The starting design is a 63-residue minibinder that lays two helices against Coq4, a coenzyme Q (ubiquinone) biosynthesis protein from Verrucomicrobiales.

Target: MPTYHPGLQQFLIPLSAGEMTLQSALDTLLEIGNTSDEVPWIVKIMENPSFDFPPFSMFKGRVSLFQHDCIHLVLGRGTTLIDEAFTIGFTMGSSHEMSTMAAKLFGYVAGHWYPKAYRFPSAAQRVYKDAMHLGMVSNSVPLEEVDYRPLLHLTLAEVRSHLGIETELLRSYYRVEAERNPSVEACQRLLS

Starting design: DDDDEEEDIRRFFAFRAAYEIVQRIMSRLSKSSGPSSFFSFLIFLILFRRLLEAFEKEFRRRR

On the binder's first helix, Phe13 rests against target Val39, Ile42 and Leu65, Arg16 forms a salt bridge with target Asp69, and Tyr19 hydrogen-bonds to the backbone of target Tyr118. The second helix covers a largely hydrophobic surface that includes target Leu105, Phe106, Trp113 and Tyr114. All structures and binding outcomes here are computational estimates, and none has been measured.

Each variant makes swaps in the template, the best binder so far.

## Variant 1: F44Q

Problem: Binder Phe44, on the second helix, has no consistent target contact. What does F44Q do?

Solution: Predicted affinity falls, and the template stays. The variant has no reliable pose, so contacts cannot explain the loss; perhaps the ring supports the binder's own fold.

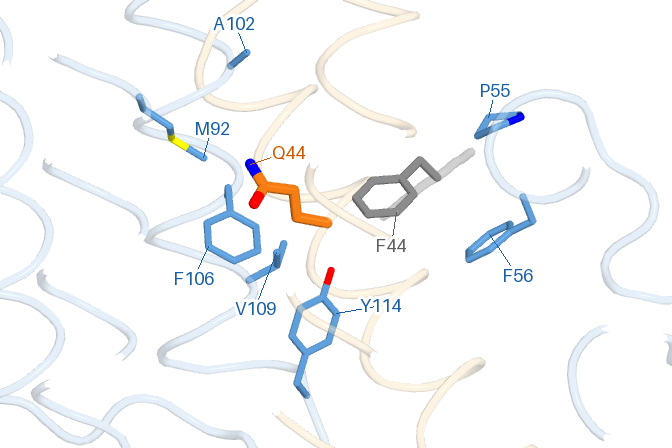
F44Q overlaid on the template's pose, with the old side chain gray, the new one orange, and target residues including Phe56 and Phe106 blue. Only one of the repeated predictions is pictured each time, with dashes for its possible hydrogen bonds; some don't hold up in repeat predictions, and the text doesn't count them.

## Variant 2: R10N/F12I

Problem: What happens when R10N/F12I takes a charge and a ring from the first helix?

Solution: The modelled interface improves, making this the template. Binder Arg10 paired with target Glu38, whereas Asn10 hydrogen-bonds to the backbone of target Trp41 and Ile42, a role suited to a short amide. Binder Ile12 keeps target Leu8 but leaves Gly33 and Thr79. Either swap could be responsible.

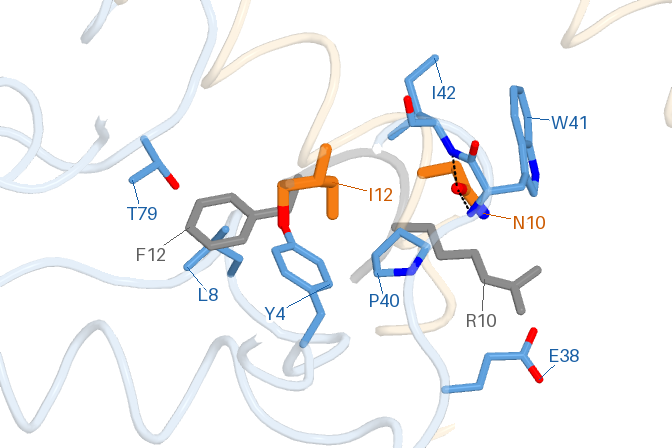
R10N/F12I beside target Leu8, Glu38, Trp41 and Ile42.

## Variant 3: I21V/R50H

Problem: How does I21V/R50H, one swap in each helix, fare?

Solution: It is predicted to impair binding and is dropped. The shorter binder Val21 meets target Met46 instead of Phe59 and Val63, possibly leaving a hydrophobic gap. Binder position 50 only grazes the target with either residue, but its effect is not isolated.

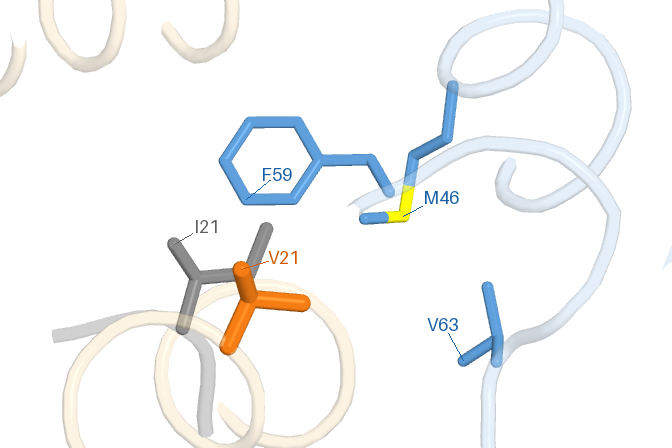
I21V among target Met46, Phe59 and Val63.

## Variant 4: F15R

Problem: What follows when F15R replaces a first-helix ring with a flexible, charged side chain?

Solution: Predicted affinity rises, and the swap is kept. Like the phenylalanine, binder Arg15 lies against target Tyr118, but it adds a hydrogen bond to the backbone of target Ala117. Offering both packing and a hydrogen-bond donor probably explains the gain.

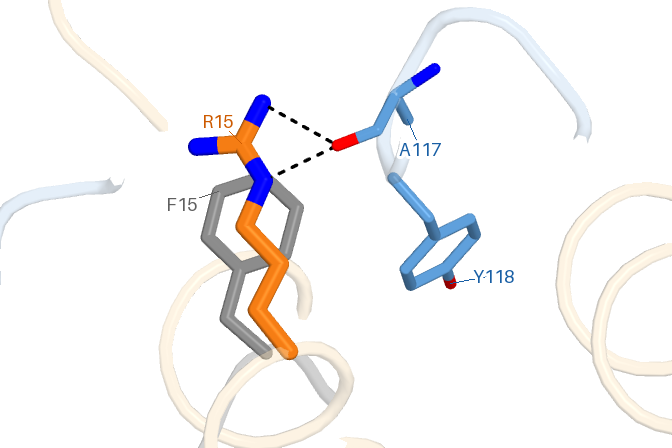
F15R beside target Ala117 and Tyr118.

## Variant 5: E20S/L29V

Problem: E20S/L29V shortens two first-helix side chains. How does the interface respond?

Solution: The modelled interface improves, and both swaps join the template. Binder Ser20 retains the glutamate's contacts with target Ser64 and His68 and adds a hydrogen bond to the Ser64 backbone, suggesting that a small hydroxyl fits here. Binder Val29 merely brushes target Ala102, though it may contribute.

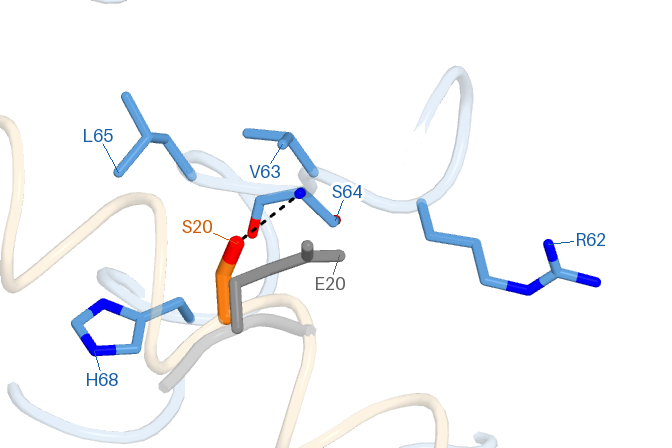
E20S near target Ser64 and His68.

## Variant 6: Q23S/L52F

Problem: What comes of Q23S/L52F, smaller on the first helix and larger on the second?

Solution: Predicted affinity is about the same, so the template stands. Binder Ser23 trades contact with target His68 for a hydrogen bond to target Glu144. Binder Phe52 meets target Tyr114, Pro115 and Tyr118, just as leucine did.

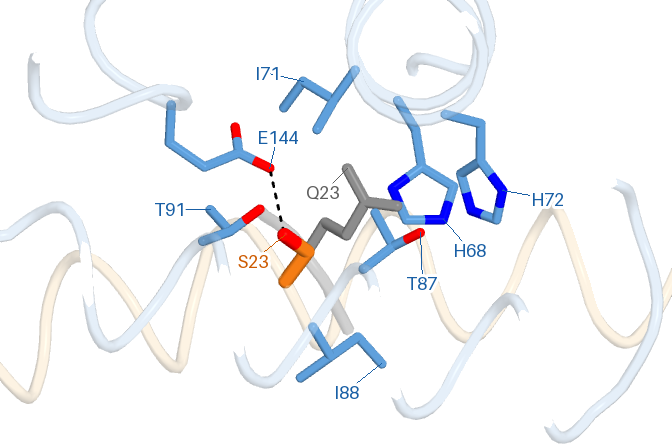
Q23S with target His68 and Glu144.

## Variant 7: I9L/S20E

Problem: I9L/S20E moves a side-chain branch and restores a glutamate. What is the effect?

Solution: Predicted affinity falls sharply, and neither swap is kept. Binder Leu9 loses target Gly33 and scarcely reaches Leu8, while binder Glu20 forfeits the hydrogen bond to target Ser64. Both losses may matter.

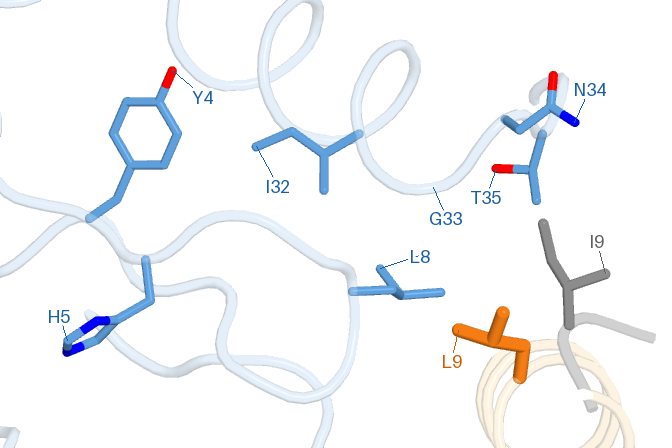
I9L near target Leu8 and Gly33.

## Variant 8: I9K/Q23S/L52F/F55L

Problem: What if an earlier pair returns with two other swaps, as I9K/Q23S/L52F/F55L?

Solution: The set is predicted to improve binding and becomes the template. Binder Lys9 keeps target Leu8 but loses Gly33, and binder Ser23 and Phe52 behave as before. Binder Leu55 preserves the ring's contacts with target Ile42, Ile45, Met46 and Tyr118. Elsewhere, binder Ser30 gains a backbone-to-backbone hydrogen bond with target Ser99. Since Q23S/L52F alone was neutral, the gain presumably needs at least one added swap.

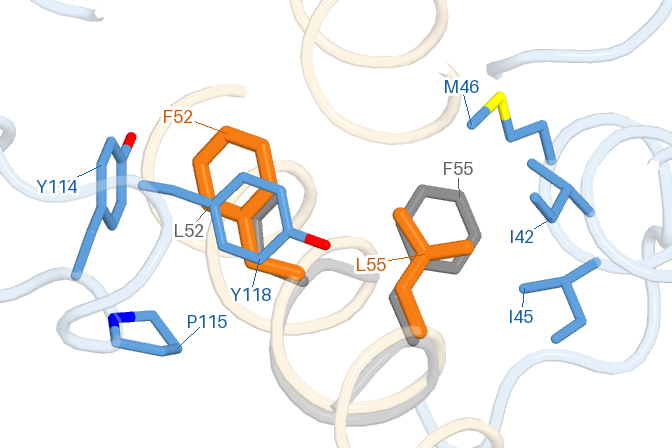
F55L and L52F with target Ile42, Ile45, Tyr114 and Tyr118.

## Variant 9: Y19F/S40E

Problem: Y19F/S40E removes a first-helix hydroxyl and adds a second-helix charge. Does it matter?

Solution: The modelled interface holds level, and the template is retained. Binder Phe19 loses the hydrogen bond to target Tyr118 but keeps the ring's packing and adds target Leu81, which may compensate. Binder Glu40 only skims target Met58.

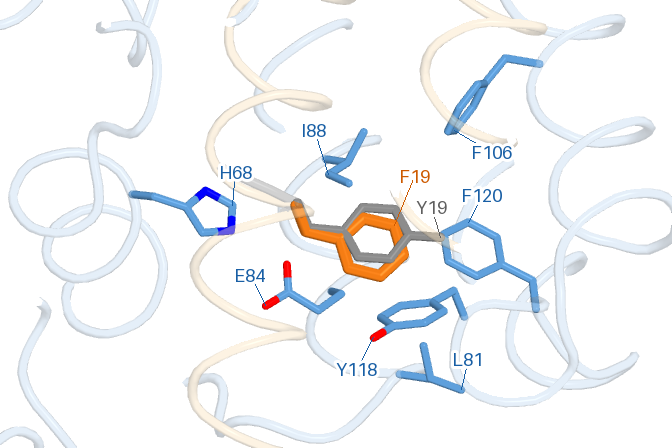
Y19F among target Leu81, Ile88, Tyr118 and Phe120.

## Variant 10: F13R/A17S/Y19F/L47I

Problem: How does F13R/A17S/Y19F/L47I, altering contact residues on both helices, turn out?

Solution: The modelled interface deteriorates severely, and the variant is discarded. No dependable pose emerges. In the template, binder Phe13 sits against target Val39, Ile42 and Leu65, and binder Ala17 against target Met46. Charge or polarity plausibly suits these greasy neighbours poorly, though no swap is isolated.

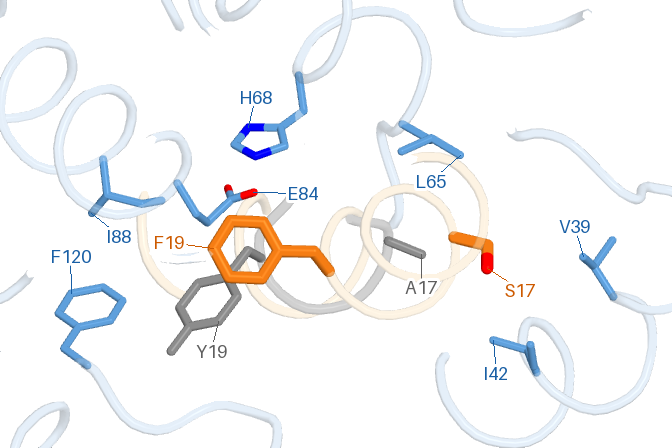
Y19F and A17S overlaid on the template's pose, near target Ile42, Leu65 and Ile88.

## Variant 11: I12L/L47Q/E53Q/L55R

Problem: What should we expect from I12L/L47Q/E53Q/L55R, mostly on the second helix?

Solution: Predicted affinity falls steeply, leaving the template in place. The variant cannot be positioned with confidence. Binder Leu47 had covered target Phe59, and binder Leu55 the patch around target Ile45, so polar replacements there are reasonable suspects.

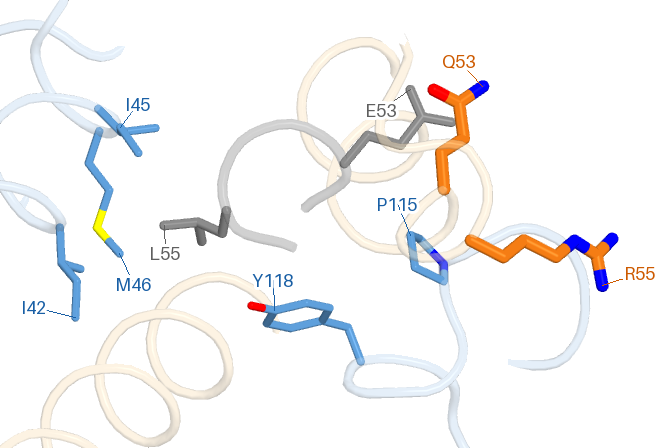
L55R and E53Q overlaid on the template's pose, near target Ile45, Met46 and Pro115.

## Variant 12: F13R/S30N

Problem: What does F13R/S30N do at two distant points on the first helix?

Solution: It is predicted to impair binding greatly and is set aside. Without a trustworthy pose, the blame cannot be divided between losing binder Phe13's hydrophobic packing and disturbing binder Ser30's bond to target Ser99.

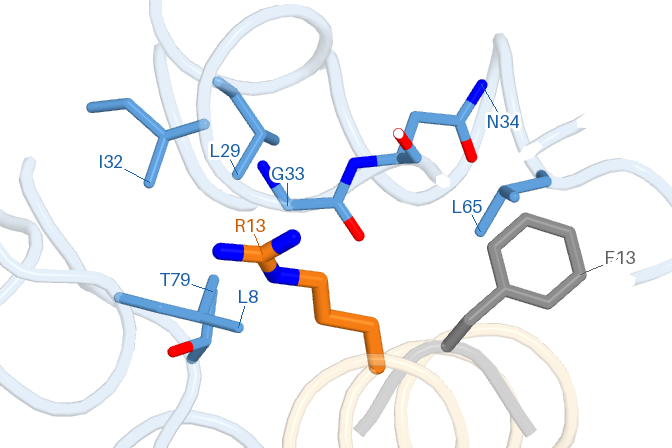
F13R overlaid on the template's pose, near target Leu29, Asn34 and Leu65.

## Variant 13: L45M

Problem: L45M exchanges one hydrophobic residue for another on the second helix. What results?

Solution: Predicted affinity drops heavily, so leucine stays. Binder Leu45 nestles against target Leu105, Phe106 and Val109, with its backbone hydrogen-bonded to target Tyr114. Methionine yields no reliable pose, suggesting that leucine's branched shape matters as well as its hydrophobicity.

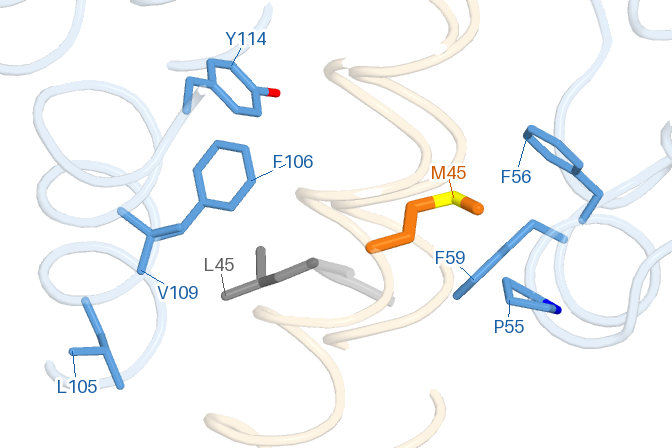
L45M among target Leu105, Phe106, Val109 and Tyr114.

## Variant 14: Y19F/S33G

Problem: How does Y19F/S33G, which includes a swap in the binder's loop, compare?

Solution: Predicted binding hardly moves, and the template remains. Binder Phe19 again exchanges its hydrogen bond for contact with target Leu81, while loop position 33 finds no lasting partner either way.

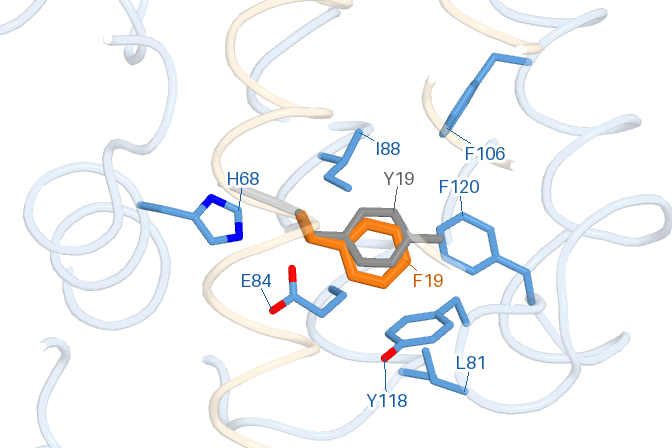
Y19F beside target Leu81, Glu84 and Tyr118.

## Variant 15: I46T/F59M

Problem: I46T/F59M alters two second-helix residues that face tryptophans. What changes?

Solution: Predicted affinity stays roughly level, and neither swap is adopted. Binder Thr46 still meets target Trp113 and binder Met59 still meets target Trp41, so these contacts seem tolerant of smaller side chains.

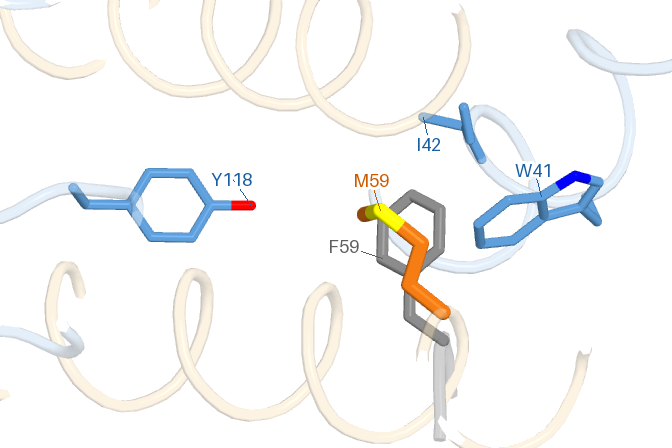
F59M near target Trp41, Ile42 and Tyr118.

## Variant 16: S30N

Problem: What does S30N do alone, near the end of the first helix?

Solution: The modelled interface deteriorates badly, and serine is retained. Binder Ser30 bonds backbone to backbone with target Ser99, whereas the variant lacks a credible pose. A larger side chain may crowd that close approach in this template.

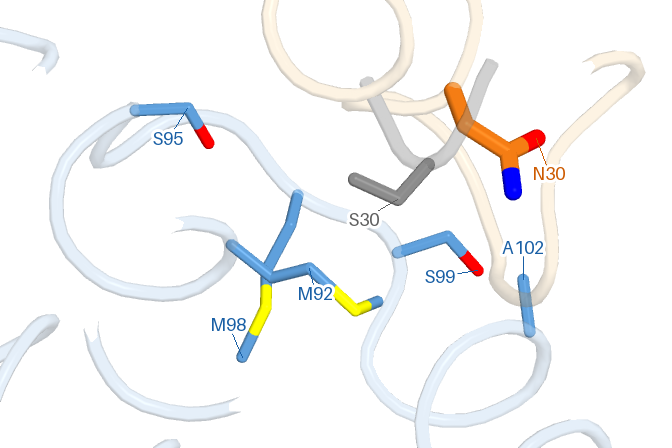
S30N overlaid on the template's pose, near target Met98 and Ser99.

## Variant 17: E6K/K9I/Y19F/S30N

Problem: And what of S30N in other company, as E6K/K9I/Y19F/S30N?

Solution: Predicted affinity is essentially unchanged, and the template holds. Binder Asn30 leans on target Met98 in place of the Ser99 bond. Binder Lys6 loses target Thr35, while binder Ile9 and Phe19 add target Gly33 and Leu81, respectively. The cost of asparagine apparently depends on context, for reasons the contacts leave unclear.

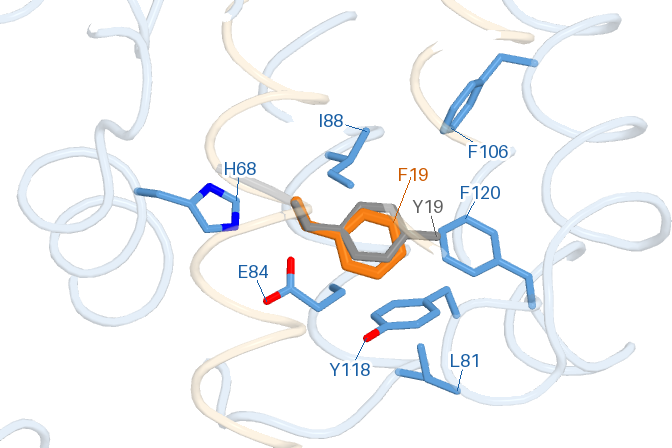
Y19F with target Leu81, Ile88 and Phe120.

## Variant 18: A18Y/K31N/L47Y/E56L

Problem: A18Y/K31N/L47Y/E56L adds two rings and removes two charges. Where does that lead?

Solution: It is predicted to impair binding severely and is rejected. Binder Tyr18 gains a hydrogen bond to target Tyr114, but binder Asn31 pulls back from target Ser95 and Glu97. Binder Tyr47 loses target Phe59, and binder Leu56 loses the hydrogen bond to target Tyr118. The losses seem to outweigh the gains.

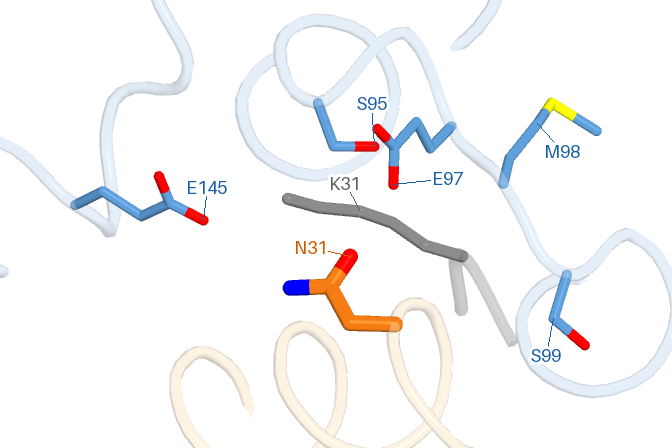
K31N near target Ser95, Glu97 and Glu145.

## What the target wants

The best design is variant 8, which carries I9K/R10N/F12I/F15R/E20S/Q23S/L29V/L52F/F55L relative to the start. Its interface is confidently modelled, and its predicted binding is far better than the starting design's.

Final design: DDDDEEEDKNRIFARRAAYSIVSRIMSRVSKSSGPSSFFSFLIFLILFRRLFEALEKEFRRRR

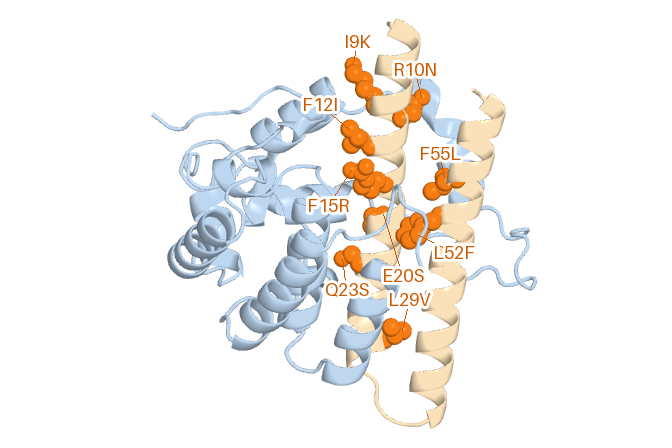
The whole final complex, with the target pale blue, the binder pale orange and side chains that differ from the start as orange spheres.

The predictions favor a hydrophobic binder face: Phe13 against target Val39, Ile42 and Leu65, branched Leu45 against target Leu105, Phe106 and Val109, Leu55 beside target Ile45, and Ile21, Phe44 and Leu47 around target Phe59. Single swaps support Phe44 and Leu45, while the case for the others rests on combinations.

Around that face, they favor polar groups that can reach the target's backbone, with arginine at binder position 15 and probably serine at 20. Serine is the safer choice at binder position 30, and either tyrosine or phenylalanine serves at 19. They disfavor methionine at binder position 45, glutamine at 44, and combinations that put arginine into the hydrophobic patches at 13 or 55.